Q: The target is pyruvate kinase from Mucorales, possibly a single domain of it: MSDENVNTLAEKYQSLRNVPGKIGGGNYDERVDSASGEKYQVMKALGDQLGLPGTPAADILSKLGKPDELTPTLDHSQASIQTMPGPAIPASGDGNANESSANQQSFYFVYNLVPKKHYLYFKIDPVNEKVITSDWHKSD

The starting nanobody, numbered sequentially, is: EVQLVESGGGLVQPGRSLTLSCAASGFTVSGNFMGWYRQAPGKQRELVAAIAGSFTNYADSVKGRFTISRDNAKNSIYLQMNSLRPEDTALYYCAAYMENPRQLYWGQGTQVTVSS

Computed backbone of the complex, before any changes:
């Protein structure tokens, strides 16, 4: 069941990804423009199934296609911190990722629902090419 | 110490090609996120091409025209820029991301000017 759900979800995602909605300059479409719409639900479910540590990054590409962004950092946290008055805390240095990845490099695949505000991300190990972690980012 | 040295920029006519090079020292390019960023006057610096592991990605504005590559033996990355347009005029930077501290490191940049 879960394997069929992943393939079905992936097909739905690829179809929904091509719907511009109001965000993409078209007419409003609840499936893609709603923060709780079908595109969100499909992406969240795919993230839950594909986002397990150790998942090959190639599987993410096979199911979701090329990411909207391939980036070393998630923009919004870094940009906000870097513009603070006084010494910027380079991500405070205290995050949990620092301790577990002190000698490990990483980068992100990002799949947007709403660019910069609502997106699914996968943190990838560039050496082993596997998922380190995945989550849904939502800013208000 | 981490160093990135870009080269290969210049003045070219629209429709022509250039190849940018970035020689890295102090780390290995194969183990890190590497990218080409550009900054035009009055605009924010933007990522145009990225390579990490076996994966590459491109900004929509350059997709199909620019190709990033990596040569591990020379510890370098390259940006092949084809079909250049005036809008590609910018200072181009090589960048590497390091996790400790979590920071992008930049080169000095190489100027690309596309003009008739």

A: All structures and changes in binding here are computed predictions, not laboratory measurements.

Q: What does Leu104Phe in the binder's CDR3 do?

A: It comes out ahead in the prediction and becomes the reference, the design on which further mutations are made. Leucine only grazes target Pro72, whereas the larger ring lies against Pro72, Ser80 and Ile81, probably covering more nonpolar surface. The pose also shifts, bringing the binder's framework to target Ile81 and Gln82 at the cost of some contact with Gln105.

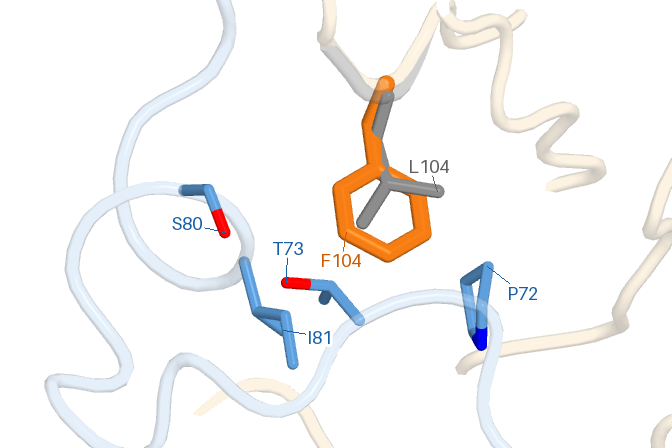
Leu104Phe, with the old binder laid onto the new pose, shows the old side chain in gray, the new in orange and target Pro72, Thr73, Ser80 and Ile81 in blue. The close-ups each come from a single predicted structure, whose polar contacts are dashed; the description keeps to bonds found in a majority of the models.

Q: What about Thr28Ser in CDR1?

A: Computed binding is essentially unchanged, so the reference stays. Neither side chain has a lasting contact with the target, and losing the contact between binder Tyr93 and target Met84 has no evident cost.

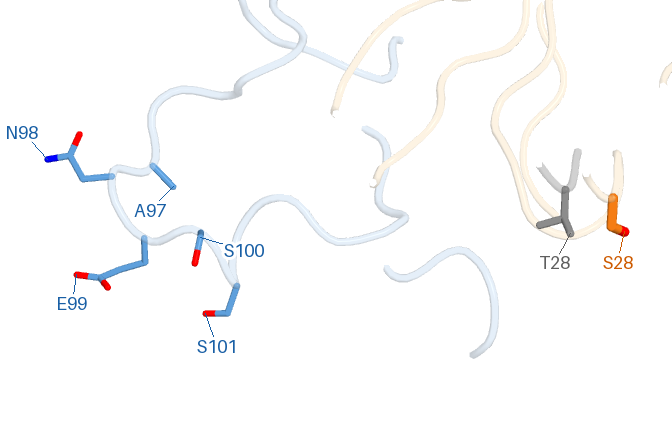
Thr28Ser is shown with target residues Ala97 to Ser101.

Q: And Thr28Asn?

A: It comes out level and is not kept. Asparagine finds no steady partner either, suggesting that the choice among small polar residues matters little here.

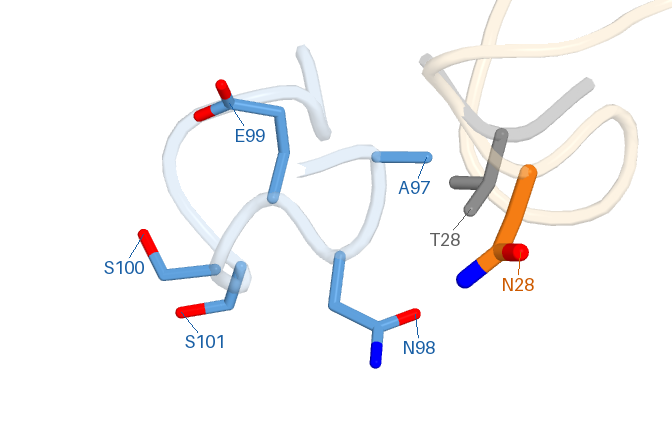
Thr28Asn is shown with target residues Ala97 to Ser101.

Q: How does Asn57Tyr in CDR2 fare?

A: It underperforms in silico and is dropped. Asparagine rests on target Leu70, while tyrosine also reaches Lys66 and Glu69 and hydrogen-bonds to the Asp68 backbone. The binder shifts, forming a salt bridge from its Asp60 to target Lys66 but leaving target Met84 and Pro85. The new contacts may not repay that displacement, though the cause is unclear.

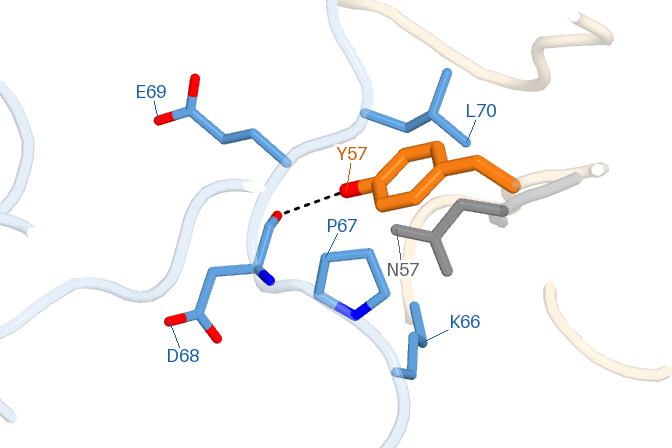
Asn57Tyr appears with target residues Lys66 to Leu70.

Q: What happens with Ala50Phe?

A: Computed binding goes down sharply, and alanine stays. Its methyl group just brushes target Leu70, so there may be no room for a ring. The variant has no reliable pose in which to check this.

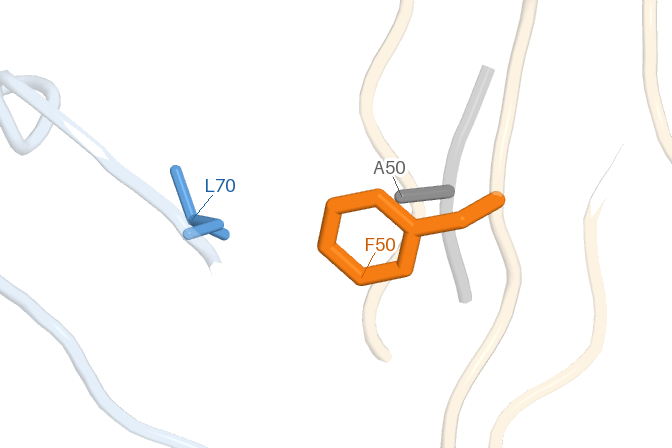
Ala50Phe is drawn with target Leu70.

Q: And Phe33Trp in CDR1?

A: This variant outperforms the reference in silico and replaces it. Tryptophan preserves the packing against target Leu70, Thr71 and Pro72 and adds a hydrogen bond to the Leu70 backbone. Its ring NH, a donor that phenylalanine lacks, plausibly helps. In the shifted pose, CDR2 gains contacts with target Pro67 and Leu70, while framework contacts with target Ile81, Gln82 and Met84 disappear.

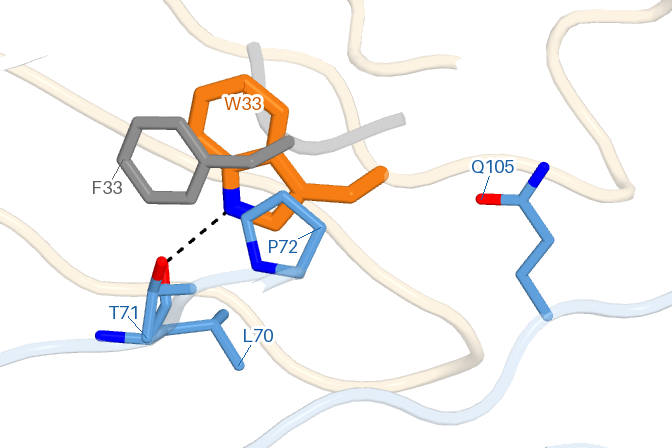
Phe33Trp is shown with target Leu70, Thr71, Pro72 and Gln105.

Q: What does Gly53Lys + Tyr97Glu give?

A: It comes out far behind in the prediction and is discarded, with no dependable pose. Binder Gly53 lies near target Phe107 and Glu129, where lysine may be too long. Binder Tyr97 covers target Pro72 and Thr73, a job poorly suited to charged glutamate. Either mutation could be responsible.

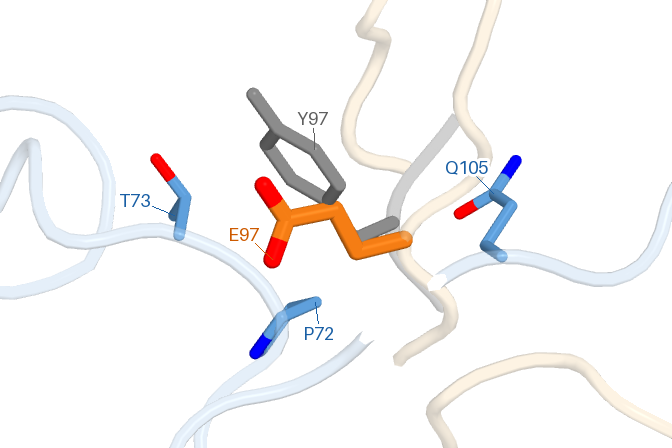
Tyr97Glu, with the variant laid onto the earlier pose, appears with target Pro72, Thr73 and Gln105.

Q: How about Trp33His?

A: Computed binding falls steeply, so tryptophan stays. Histidine still hydrogen-bonds to the target's Leu70 backbone and touches Thr71 and Pro72, but it no longer packs against Leu70. Binder Ala50 also loses Leu70, and binder Asn57 loses target Pro67. The hydrogen bond seems insufficient without the broad ring.

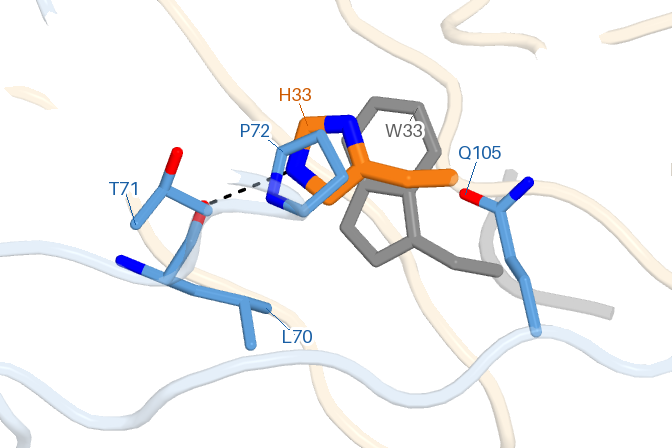
Trp33His is drawn with target Leu70, Thr71, Pro72 and Gln105.

Q: What does Asn100Leu in CDR3 do?

A: It ties in the prediction and is not carried forward. Neither residue engages the target steadily, although a shift in pose brings binder Asn32 against target Gln105.

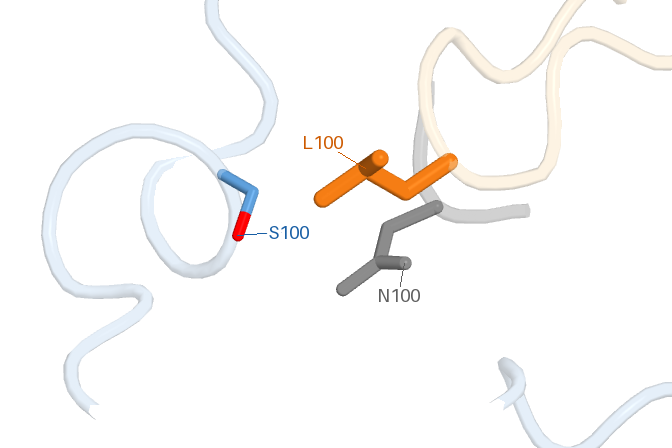
Asn100Leu, with the old binder laid onto the new pose, appears with target Ser100.

Q: And Phe27Pro + Asn32Met?

A: Computed binding holds about steady, and the reference stands. Both original residues skim target Ser101, Asn32 also skims Gln105, and neither replacement makes a stable contact. Elsewhere the binder gains contacts with target Gln105 and loses its packing with Pro67. Both positions look peripheral.

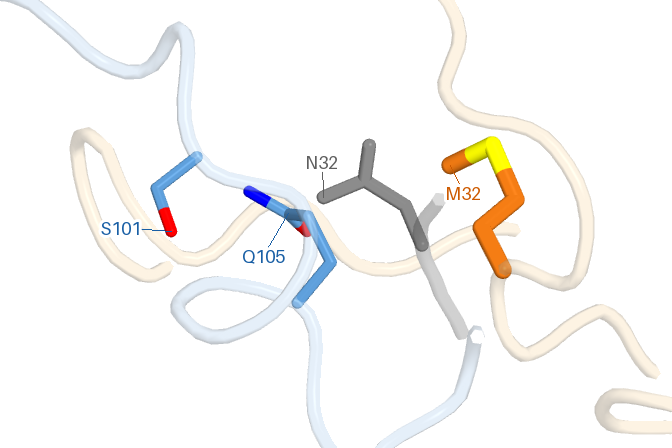
Asn32Met is shown with target Ser101 and Gln105.

Q: How does Ala50Ile + Pro101His compare?

A: It underperforms badly in silico and is set aside. Binder residue 50 still meets target Leu70, and binder residue 101 trades target Gly95 for Ala97. However, binder Trp33 loses its packing with Leu70, and Asn57 with Pro67. Isoleucine may crowd that patch, which would fit Ala50Phe, but the histidine could also contribute.

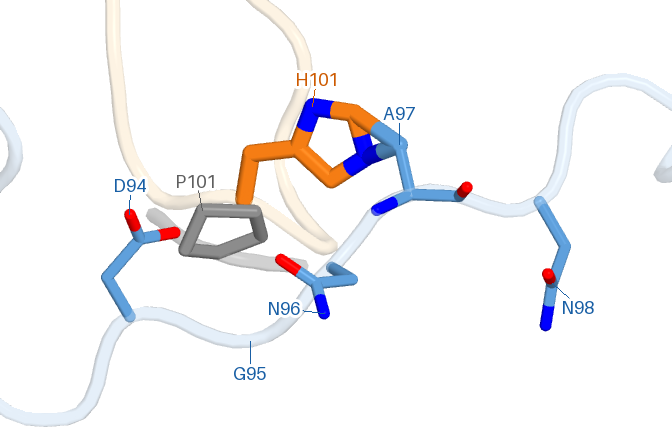
Pro101His appears with target residues Asp94 to Asn98.

Q: What about Trp33Val + Pro101Thr?

A: The pair comes out far behind in the prediction and is dropped. Valine touches target Pro72, Gln105 and Phe107 but gives up Leu70 and Thr71, including the hydrogen bond to Leu70. Threonine loses proline's contact with target Gly95. Removing the large ring is a likely cause, though the effects are not separated.

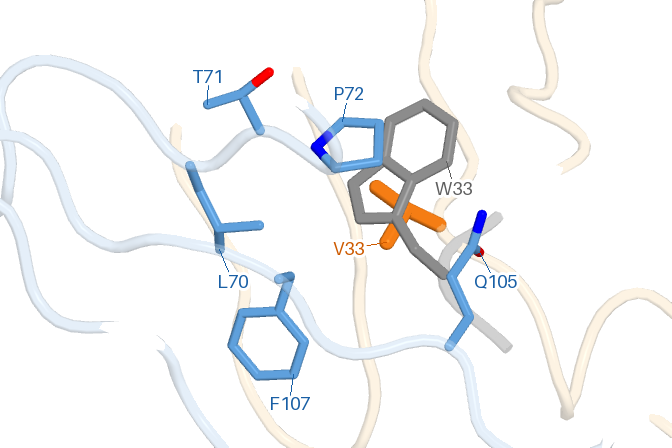
Trp33Val is drawn with target Leu70, Thr71, Pro72, Gln105 and Phe107.

Q: And Gly31Asn + Trp33Phe?

A: Computed binding goes down, so neither is kept. Binder residue 31 retains its backbone hydrogen bond with target Gln105. Phenylalanine still covers target Leu70 to Pro72 but loses the hydrogen bond to Leu70, and binder Phe104 slips off target Thr73 and Gln78. This agrees with the earlier preference for tryptophan, without ruling out an effect of Asn31.

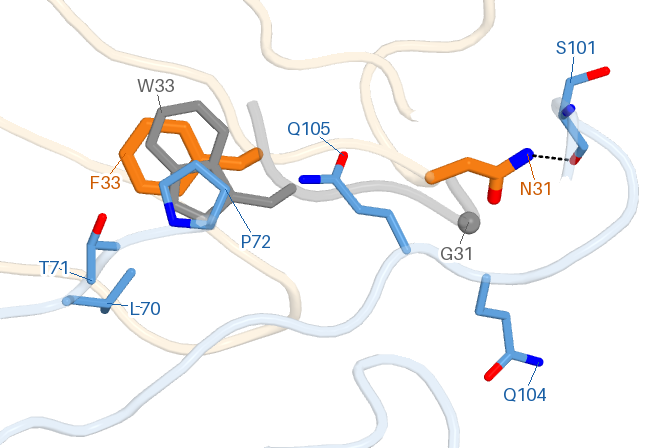
Gly31Asn + Trp33Phe is shown with target Leu70 to Pro72, Ser101, Gln104 and Gln105.

Q: What comes of Ile51Trp + Phe55Leu?

A: It underperforms by a wide margin in silico and is discarded, with no trustworthy placement on the target. Binder Phe55 sits among target Ala57, Leu61, Phe107, Phe109 and Glu129, a mostly hydrophobic site that leucine may fill less well. Binder Ile51 hardly reaches target Leu70, but a bulky tryptophan there could distort CDR2.

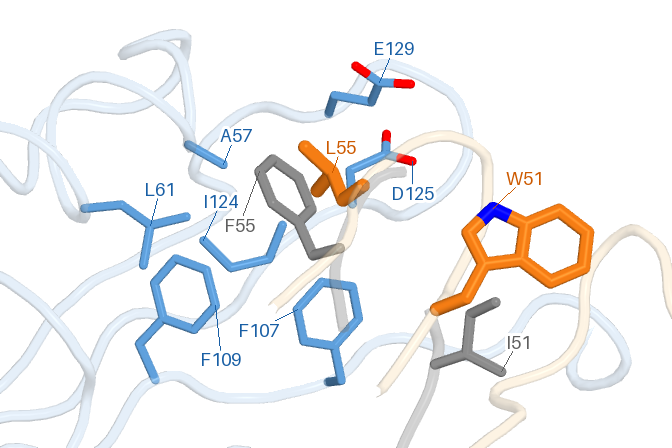
Ile51Trp + Phe55Leu appears with target residues including Ala57, Leu61, Phe107, Phe109 and Glu129.

Q: How does Gly53Ala + Gln103Arg fare?

A: Computed binding goes up, making this the new reference. Glycine only grazes target Phe107 and Glu129, whereas alanine settles against both and against Pro126, perhaps filling a small gap. Binder Gln103 brushes target Gln78, and arginine has no steady partner. The contacts point to alanine, but this variant alone cannot assign the credit.

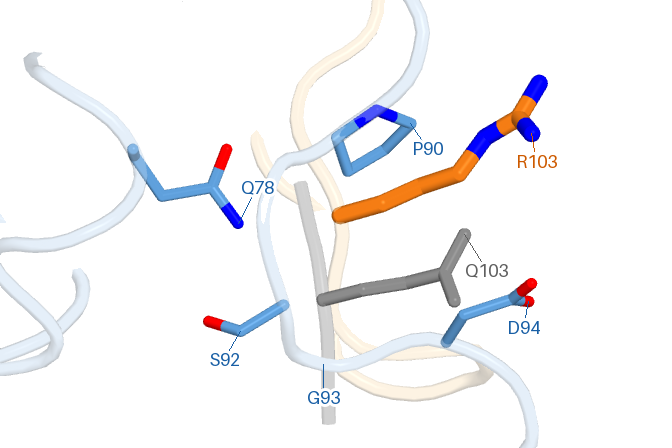
Gln103Arg is drawn with target Gln78, Pro90 and Ser92 to Asp94.

Q: And the reversal, Arg103Gln?

A: It comes out level in the prediction, so the reference keeps arginine. Neither residue holds a contact with the target. Because Ala53 remains in this variant, the preceding gain most likely belongs to Gly53Ala.

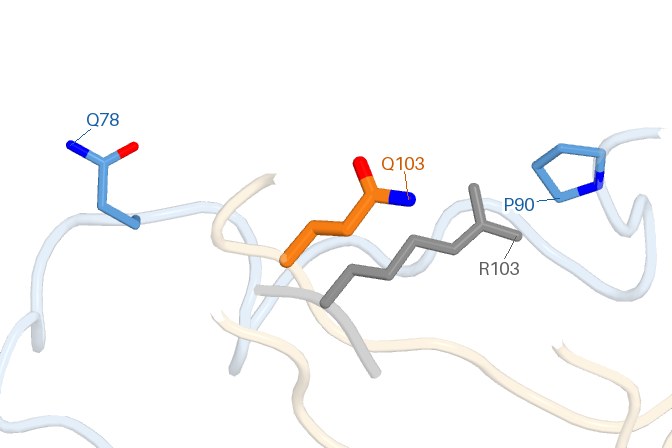
Arg103Gln is shown with target Gln78 and Pro90.

Q: What does Trp33Ile do?

A: It comes out far behind in the prediction and is not kept. No convincing pose emerges. Isoleucine's side chain cannot donate a hydrogen bond to target Leu70, and it probably cannot span Leu70 to Pro72 as the flat ring does.

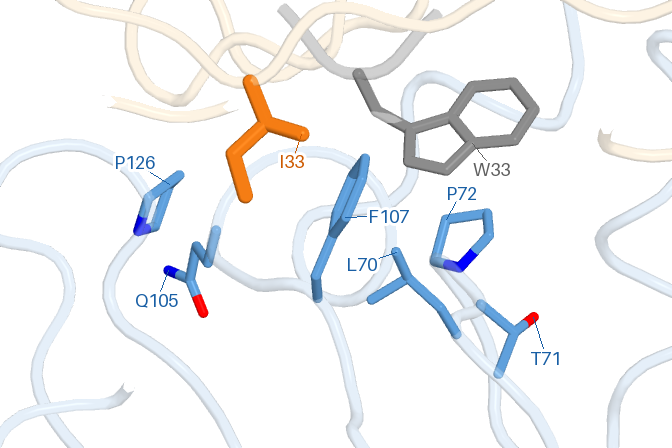
Trp33Ile appears with target Leu70 to Pro72, Gln105, Phe107 and Pro126.

Q: Which design is best overall?

A: The one carrying Phe33Trp + Gly53Ala + Gln103Arg + Leu104Phe, which is far ahead of the start in predicted binding and has a confidently modelled interface. Its sequence is: EVQLVESGGGLVQPGRSLTLSCAASGFTVSGNWMGWYRQAPGKQRELVAAIAASFTNYADSVKGRFTISRDNAKNSIYLQMNSLRPEDTALYYCAAYMENPRRFYWGQGTQVTVSS

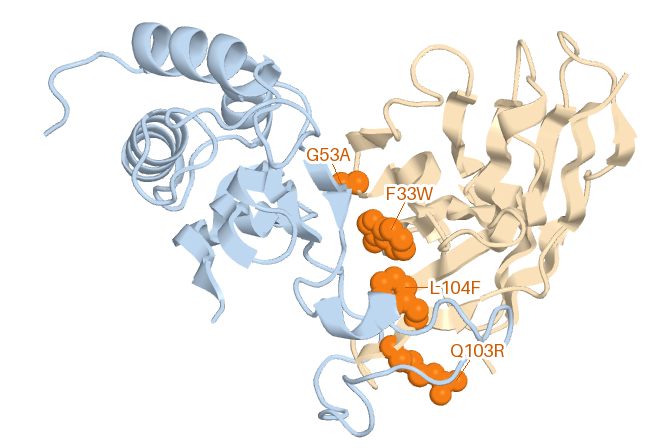
The final complex shows the target in pale blue, the binder in pale orange and the side chains that differ from the start as orange spheres.

Q: What does this target want from a binder?

A: The predictions favor aromatic side chains along the target's Leu70 to Thr73 stretch. Binder position 33 does best with tryptophan, which combines broad packing with a hydrogen bond to the target backbone, while binder Phe104 and Tyr97 lie against target Pro72 and Thr73. Binder Phe55 occupies the hydrophobic site around target Phe107 and Phe109, with a small alanine favored nearby at binder position 53. The case for Phe55 and Tyr97 rests only on contacts and paired mutations. Hydrogen bonds from binder Gly31, Ser54, Thr56 and Asn57 to target Gln105, Glu129, Lys66 and Pro67, respectively, round out the modelled interface.

The predictions argue against smaller residues at binder position 33, bulk at 50 and tyrosine at 57. They are largely indifferent to the mutations tried at 27, 28, 32, 100 and 103, where the binder makes little steady contact.